Student: Which surface of the target does the binder cover?

Tutor: The target is a PqqD family protein from an unclassified Sphingomonas. The binder covers a largely nonpolar patch of strands, along with neighboring loops and helices. All structures and outcomes here are computed, and none is measured experimentally.

Student: The target sequence is MPPETLTPTHRVSHGQQLLTAAAGAEVLMLSIDHSVYCGLDEIASDVWARLAQPMTIAELCDSMCMDYSGERDQILADLIELLTELRAHGIIDVV

The starting minibinder is EEKKSFSIEELIEIHLLLVLAFILLEKNLSSKEFKELLEKNGDKVKKVIEFVLKAREEFRKSRSSSSFSSSSSRRAFFVNIP

The two are predicted to dock like this:
Amino acid sequence: MPPETLTPTHRVSHGQQLLTAAAGAEVLMLSIDHSVYCGLDEIASDVWARLAQPMTIAELCDSMCMDYSGERDQILADLIELLTELRAHGIIDVV
Amino acid sequence: EEKKSFSIEELIEIHLLLVLAFILLEKNLSSKEFKELLEKNGDKVKKVIEFVLKAREEFRKSRSSSSFSSSSSRRAFFVNIP
Repeated sequence: MPPETLTPTHRVSHGQQLLTAAAGAEVLMLSIDHSVYCGLDEIASDVWARLAQPMTIAELCDSMCMDYSGERDQILADLIELLTELRAHGIIDVV
Repeated sequence: EEKKSFSIEELIEIHLLLVLAFILLEKNLSSKEFKELLEKNGDKVKKVIEFVLKAREEFRKSRSSSSFSSSSSRRAFFVNIP
């Protein structure tokens, strides 16, 4: 079982039992199993889209760095913060 | 066993109502049909819809930057459905 804090070697994927819909550049979700409604802003929605195929957080970070400005270490830290929150609500899983 | 307050069918309806509400709010439209549809649902569904819409509004006000570099940006909001 992965630790509570995610690391770059963790592999992540979409969570299960989600109802999703796009509204402009944002994604809206309902987790059936967690009974949580979630909205993602433009950047988080992009992260969600990239996870259509499971990948490690390091791979996801490298993918984001190709399209977003900023230091890799800062992008990685922000990404882990986002993914930790998404995992806590069942929006993503560690696989 | 304690179960969630809503059936799967009710959760789907809540999701669809929220998607429709977000679309209407994006277009700044008032819809009599939406209000009538919402009223067909009991008070507990209406309360959840209202609560989520408030949470979304607060979220939109607090969003600031498209950069990952922001130290205080929130990228998602979450509302527990009882």

How do they meet?

Tutor: The binder's first helix lies across the target's strands, and its own short strand pairs with the target's around Y37 and G39.

Student: The first trial mutates the binder with H15F+F22T. Both sit in its first helix, where H15 touches target L19, T20, L30 and Y37, hydrogen bonding to Y37, and F22 touches target L28. What happens?

Tutor: Predicted binding is stronger, so this becomes the running best. F15 loses the hydrogen bond but keeps those neighbors and adds target A21, L28 and M29, while T22 still reaches L28. A nonpolar ring plausibly suits this greasy patch, though the two mutations share the credit.

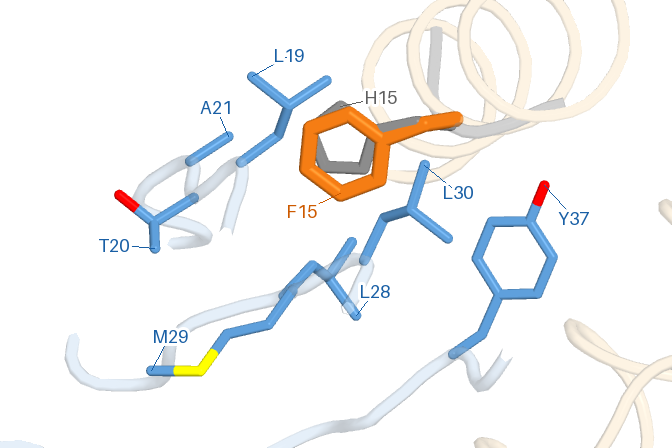
H15F beside target L19, T20, A21, L28, M29, L30 and Y37, with the old side chain gray, the new one orange and target residues blue. Here and below, any dashes link polar atoms that lie close in one sampled model; the text follows the consensus of the predictions, so the two can differ.

Student: What about K4Q+L11F+I81R? K4 only grazes the target, L11 meets target L30, S35 and Y37, and I81 rests on S35 and Y37.

Tutor: Binding is predicted to weaken greatly. Q4 has no lasting contact, F11 loses target L30, and R81 loses Y37. Extra bulk or charge may disturb this corner, but no single mutation can be blamed.

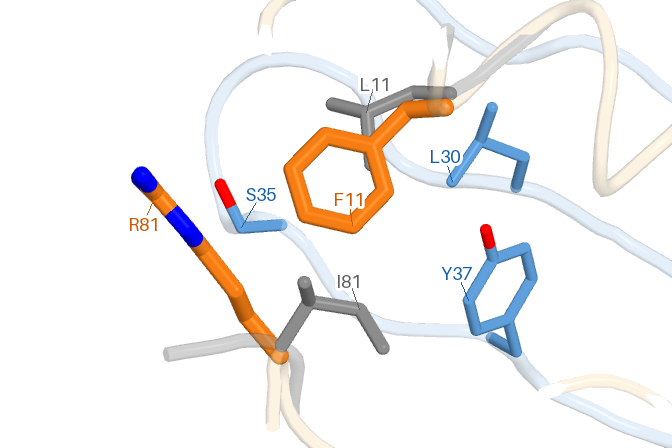
L11F and I81R near target L30, S35 and Y37.

Student: And R56H+R60K+R75Y? Binder R56 and R60, in the third helix, form salt bridges with target E26. R75, in a loop, forms one with target D41 and touches I43.

Tutor: The prediction is about level, so the running best stays. H56 hydrogen bonds to target E26, K60 hardly reaches it, and Y75 keeps its backbone bond to D41 while hydrogen bonding to D78. Binder R63 now pairs with target D41, perhaps compensating.

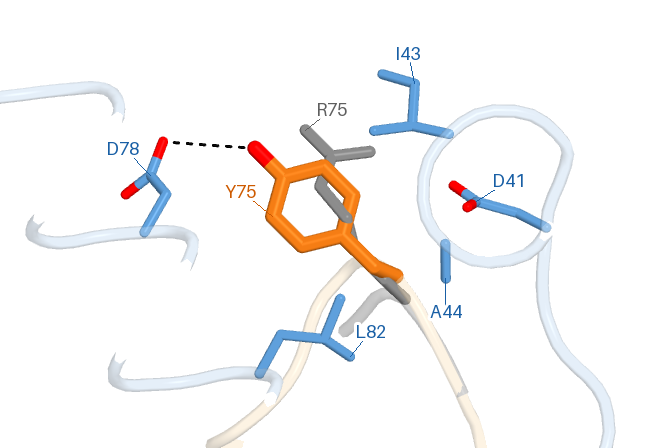
R75Y with target D41, I43, A44, D78 and L82.

Student: How does K4V+F15L+F78T fare? K4 is marginal, F15 covers the nonpolar patch, and F78, on the binder's strand, touches target V36, C38, E85, L86 and H89.

Tutor: It comes out far behind in the prediction. No reliable bound arrangement emerges, so there are no new contacts to read. Losing two broadly packed rings at once is a plausible cause.

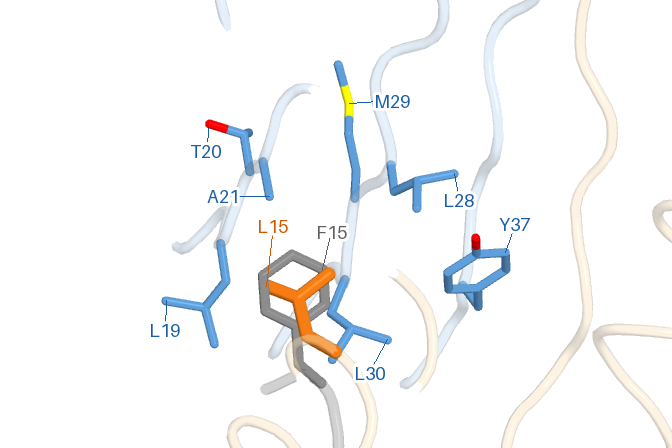
F15L with target L19, T20, A21, L28, M29, L30 and Y37.

Student: What of N41A+F77Y+P82N? Binder N41 and P82 have no lasting target contact. F77, on the strand, touches target C38 and G39.

Tutor: This is expected to be a stronger binder and becomes the running best. Y77 keeps the backbone bond to target G39 and now lies against Y37, N82 touches target S35, and A41 makes no contact. Binder T22 and I23 also reach target A23. A closer fit may explain the gain, but no mutation is isolated.

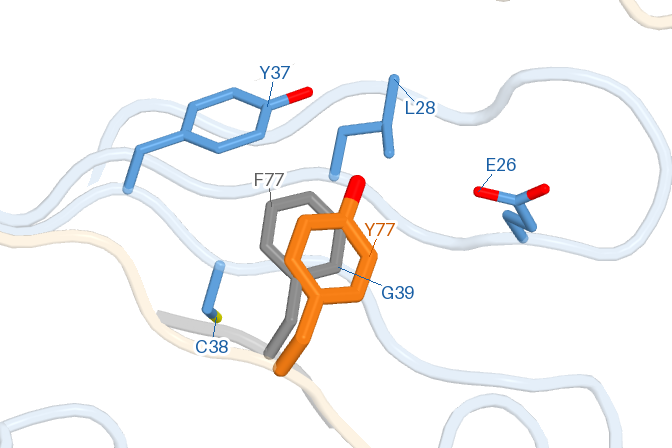
F77Y among target E26, L28, Y37, C38 and G39.

Student: In I8R+L25V+E50K, none of the original helix residues steadily touches the target. What follows?

Tutor: Predicted binding hardly moves, and the running best stands. R8 hydrogen bonds to target Q17 and touches I32, while V25 and K50 make no contact. A new contact need not bring a net gain.

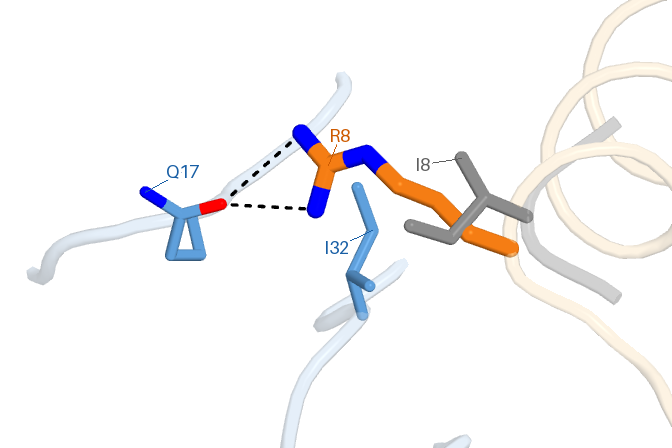
I8R beside target Q17 and I32.

Student: And V48R+I81L? Binder V48 makes no contact. I81, just past the strand, touches target L30 and S35 and has a backbone bond to S35.

Tutor: The computed result is much the same. R48 stays clear of the target, and L81 keeps the backbone bond while leaning on target Y37. Leucine appears to be a fair substitute.

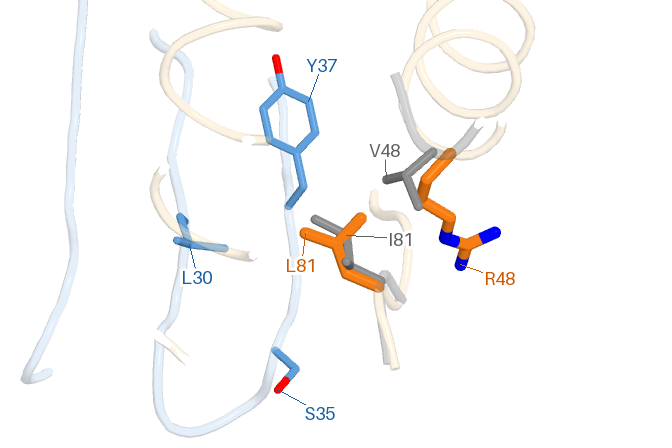
I81L and V48R, with target L30, S35 and Y37.

Student: What does V19N+R56E do? Binder V19, in the first helix, sits on target A21 and L28, and R56 pairs with target E26.

Tutor: The pair is computed to be unfavorable. N19 only brushes its neighbors, E56 loses the salt bridge, and binder T22 and I23 leave target A23. A polar amide on a greasy surface could be costly, as could an acid near target E26.

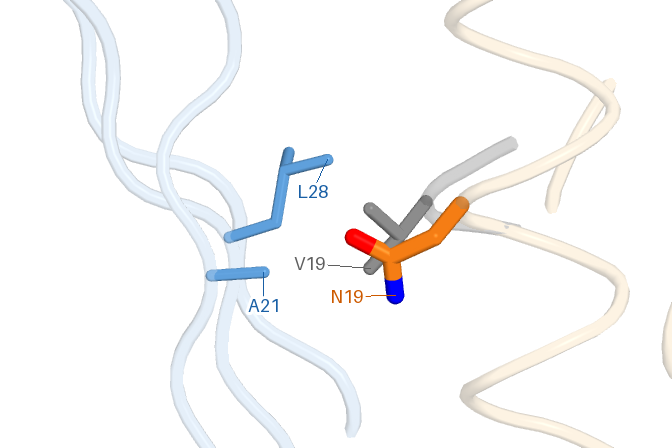
V19N next to target A21 and L28.

Student: And F15V+L18V+S71K? F15 spans the nonpolar patch, L18 touches target Y37, and S71 is a loop residue without contacts.

Tutor: Predicted binding is much weaker. V15 reaches only target L19 and L30, V18 still touches Y37, and K71 touches nothing. Valine probably leaves the patch underfilled, which fits the F15L trial, though both include other mutations.

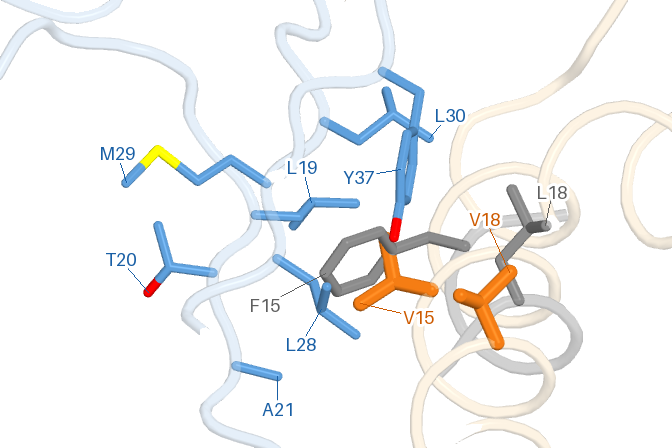
F15V and L18V with target L19, T20, A21, L28, M29, L30 and Y37.

Student: How about L25V+I81L? Binder L25 is off the interface, and I81 contacts target L30 and S35.

Tutor: The prediction shows no real change. V25 stays uninvolved, and L81 trades target L30 for Y37 while holding S35, apparently an even exchange.

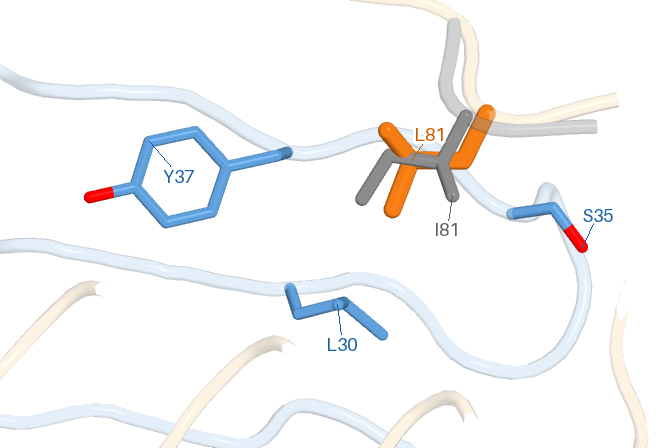
I81L near target L30, S35 and Y37.

Student: K3N+V45I changes a loop residue and a third-helix residue, neither in steady contact. What is the result?

Tutor: It is computed to be roughly neutral. Neither replacement reaches the target, which probably explains why.

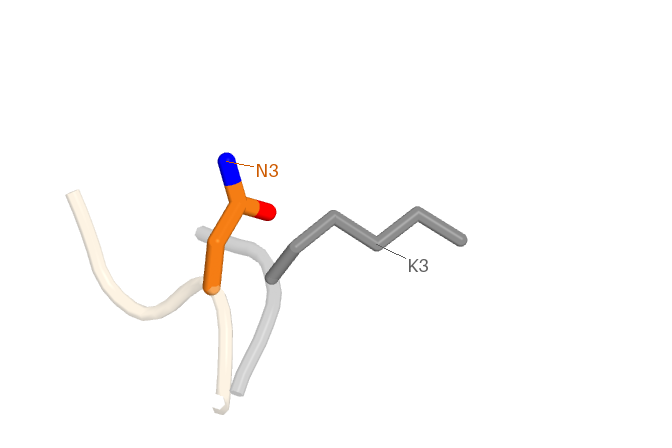
K3N, with no target residue near enough to draw.

Student: And I8R+K61E+I81L? Of these binder residues, only I81 has steady contacts, with target L30 and S35.

Tutor: Expected binding stays about where it is. R8 reaches target Q17 and I32, L81 touches S35 and Y37, and E61 has no partner. Binder L11 loses target L30, so gains and losses may cancel.

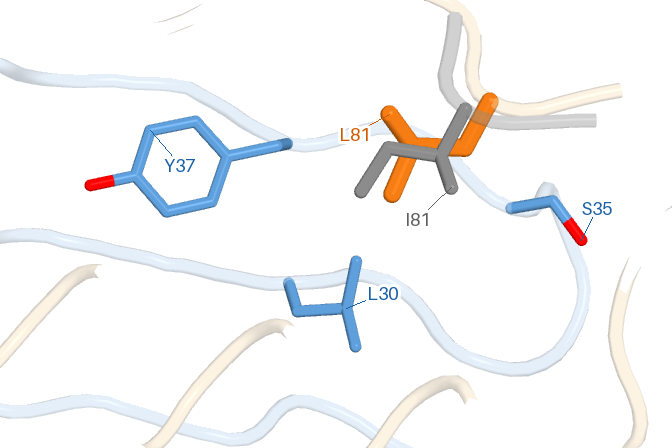
I81L alongside target L30, S35 and Y37.

Student: What about V45I+K47E+F68S? The first two make no contact, while binder F68, in a loop, lies against target I43 and Y68.

Tutor: It comes out about even in the prediction. None of the new residues holds a target contact, so that ring's packing seems dispensable.

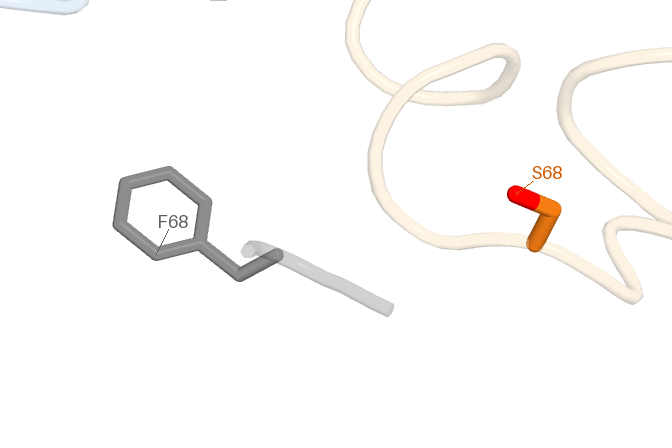
F68S, with the old binder laid onto the new pose and no target residue close enough to draw.

Student: S67G+F68S+S72G alters that same loop, replacing the ring on target I43 and Y68 and two serines without contacts. How does it do?

Tutor: Predicted binding is essentially unchanged. All three replacements stay off the target, suggesting that this stretch contributes little.

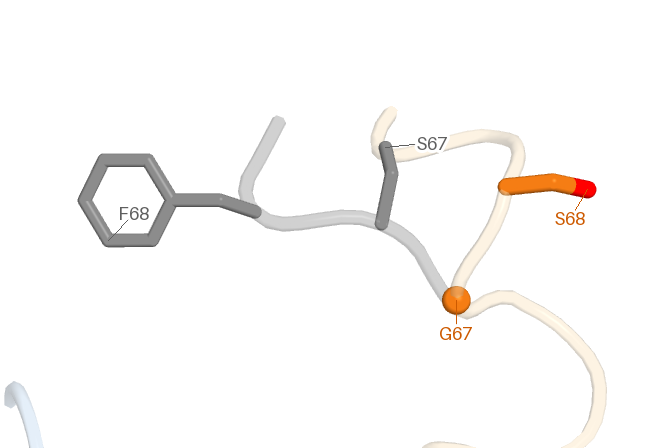
F68S and S67G, with the old binder laid onto the new pose and no target residue within drawing range.

Student: And I8R+I81L? Binder I8 has no steady partner, and I81 has target L30 and S35.

Tutor: The prediction is close to a tie. R8 again meets target Q17 and I32, and L81 meets S35 and Y37. Binder L11 slips off target L30, perhaps offsetting any benefit.

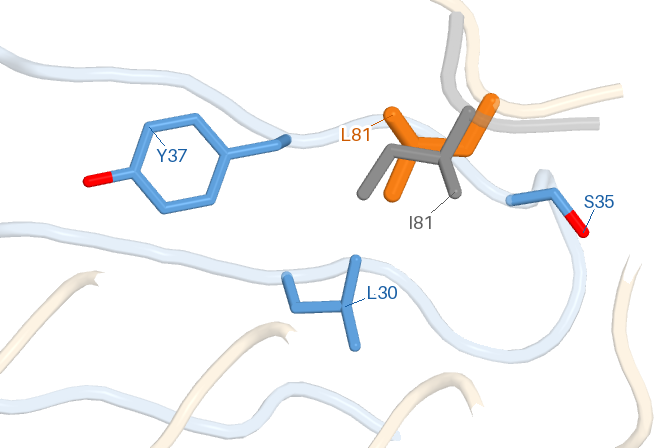
I81L shown with target L30, S35 and Y37.

Student: What happens with F68R+F78Q+N80L? F68 touches target I43 and Y68, F78 sits among target V36, C38, E85, L86 and H89, and N80 skims S35 and V36.

Tutor: This is expected to be a far weaker binder. R68 has no steady contact, and L80 only skims the target. Q78 hydrogen bonds to target E85 and touches H89 but loses V36, C38 and L86. Since F68S is tolerated, losing the ring at 78 is the likeliest cause, though it is not isolated.

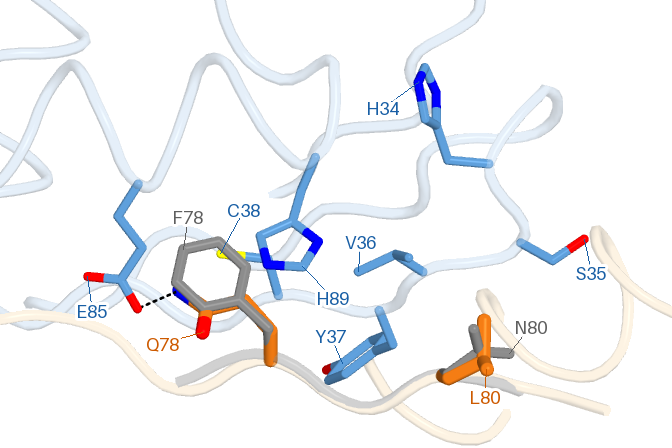
F78Q and N80L with target H34, S35, V36, Y37, C38, E85 and H89.

Student: Which design is best overall?

Tutor: The one carrying H15F+F22T+N41A+F77Y+P82N, which is predicted to bind far more strongly than the start: EEKKSFSIEELIEIFLLLVLATILLEKNLSSKEFKELLEKAGDKVKKVIEFVLKAREEFRKSRSSSSFSSSSSRRAYFVNIN

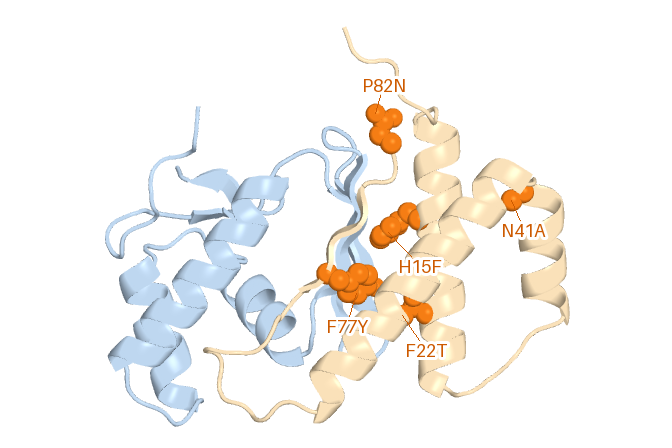
The whole final complex, with the target pale blue, the binder pale orange and side chains that differ from the start as orange spheres.

Student: So what does this target want from a binder?

Tutor: The predictions favor large nonpolar rings at binder 15, over target L19, L28, L30 and Y37, and at binder 78, against target V36, C38 and L86. They favor keeping the strand pairing with target S35, Y37 and G39, with an aromatic residue at binder 77, isoleucine or leucine at 81, and nonpolar leucine at 11 and valine at 19. Binder loop positions 67, 68 and 72 appear forgiving.

As inferences from combined mutations, they argue against smaller side chains at 15, smaller polar ones at 78, a polar residue at 19, an acid at 56 facing target E26, and extra bulk at 11 together with charge at 81.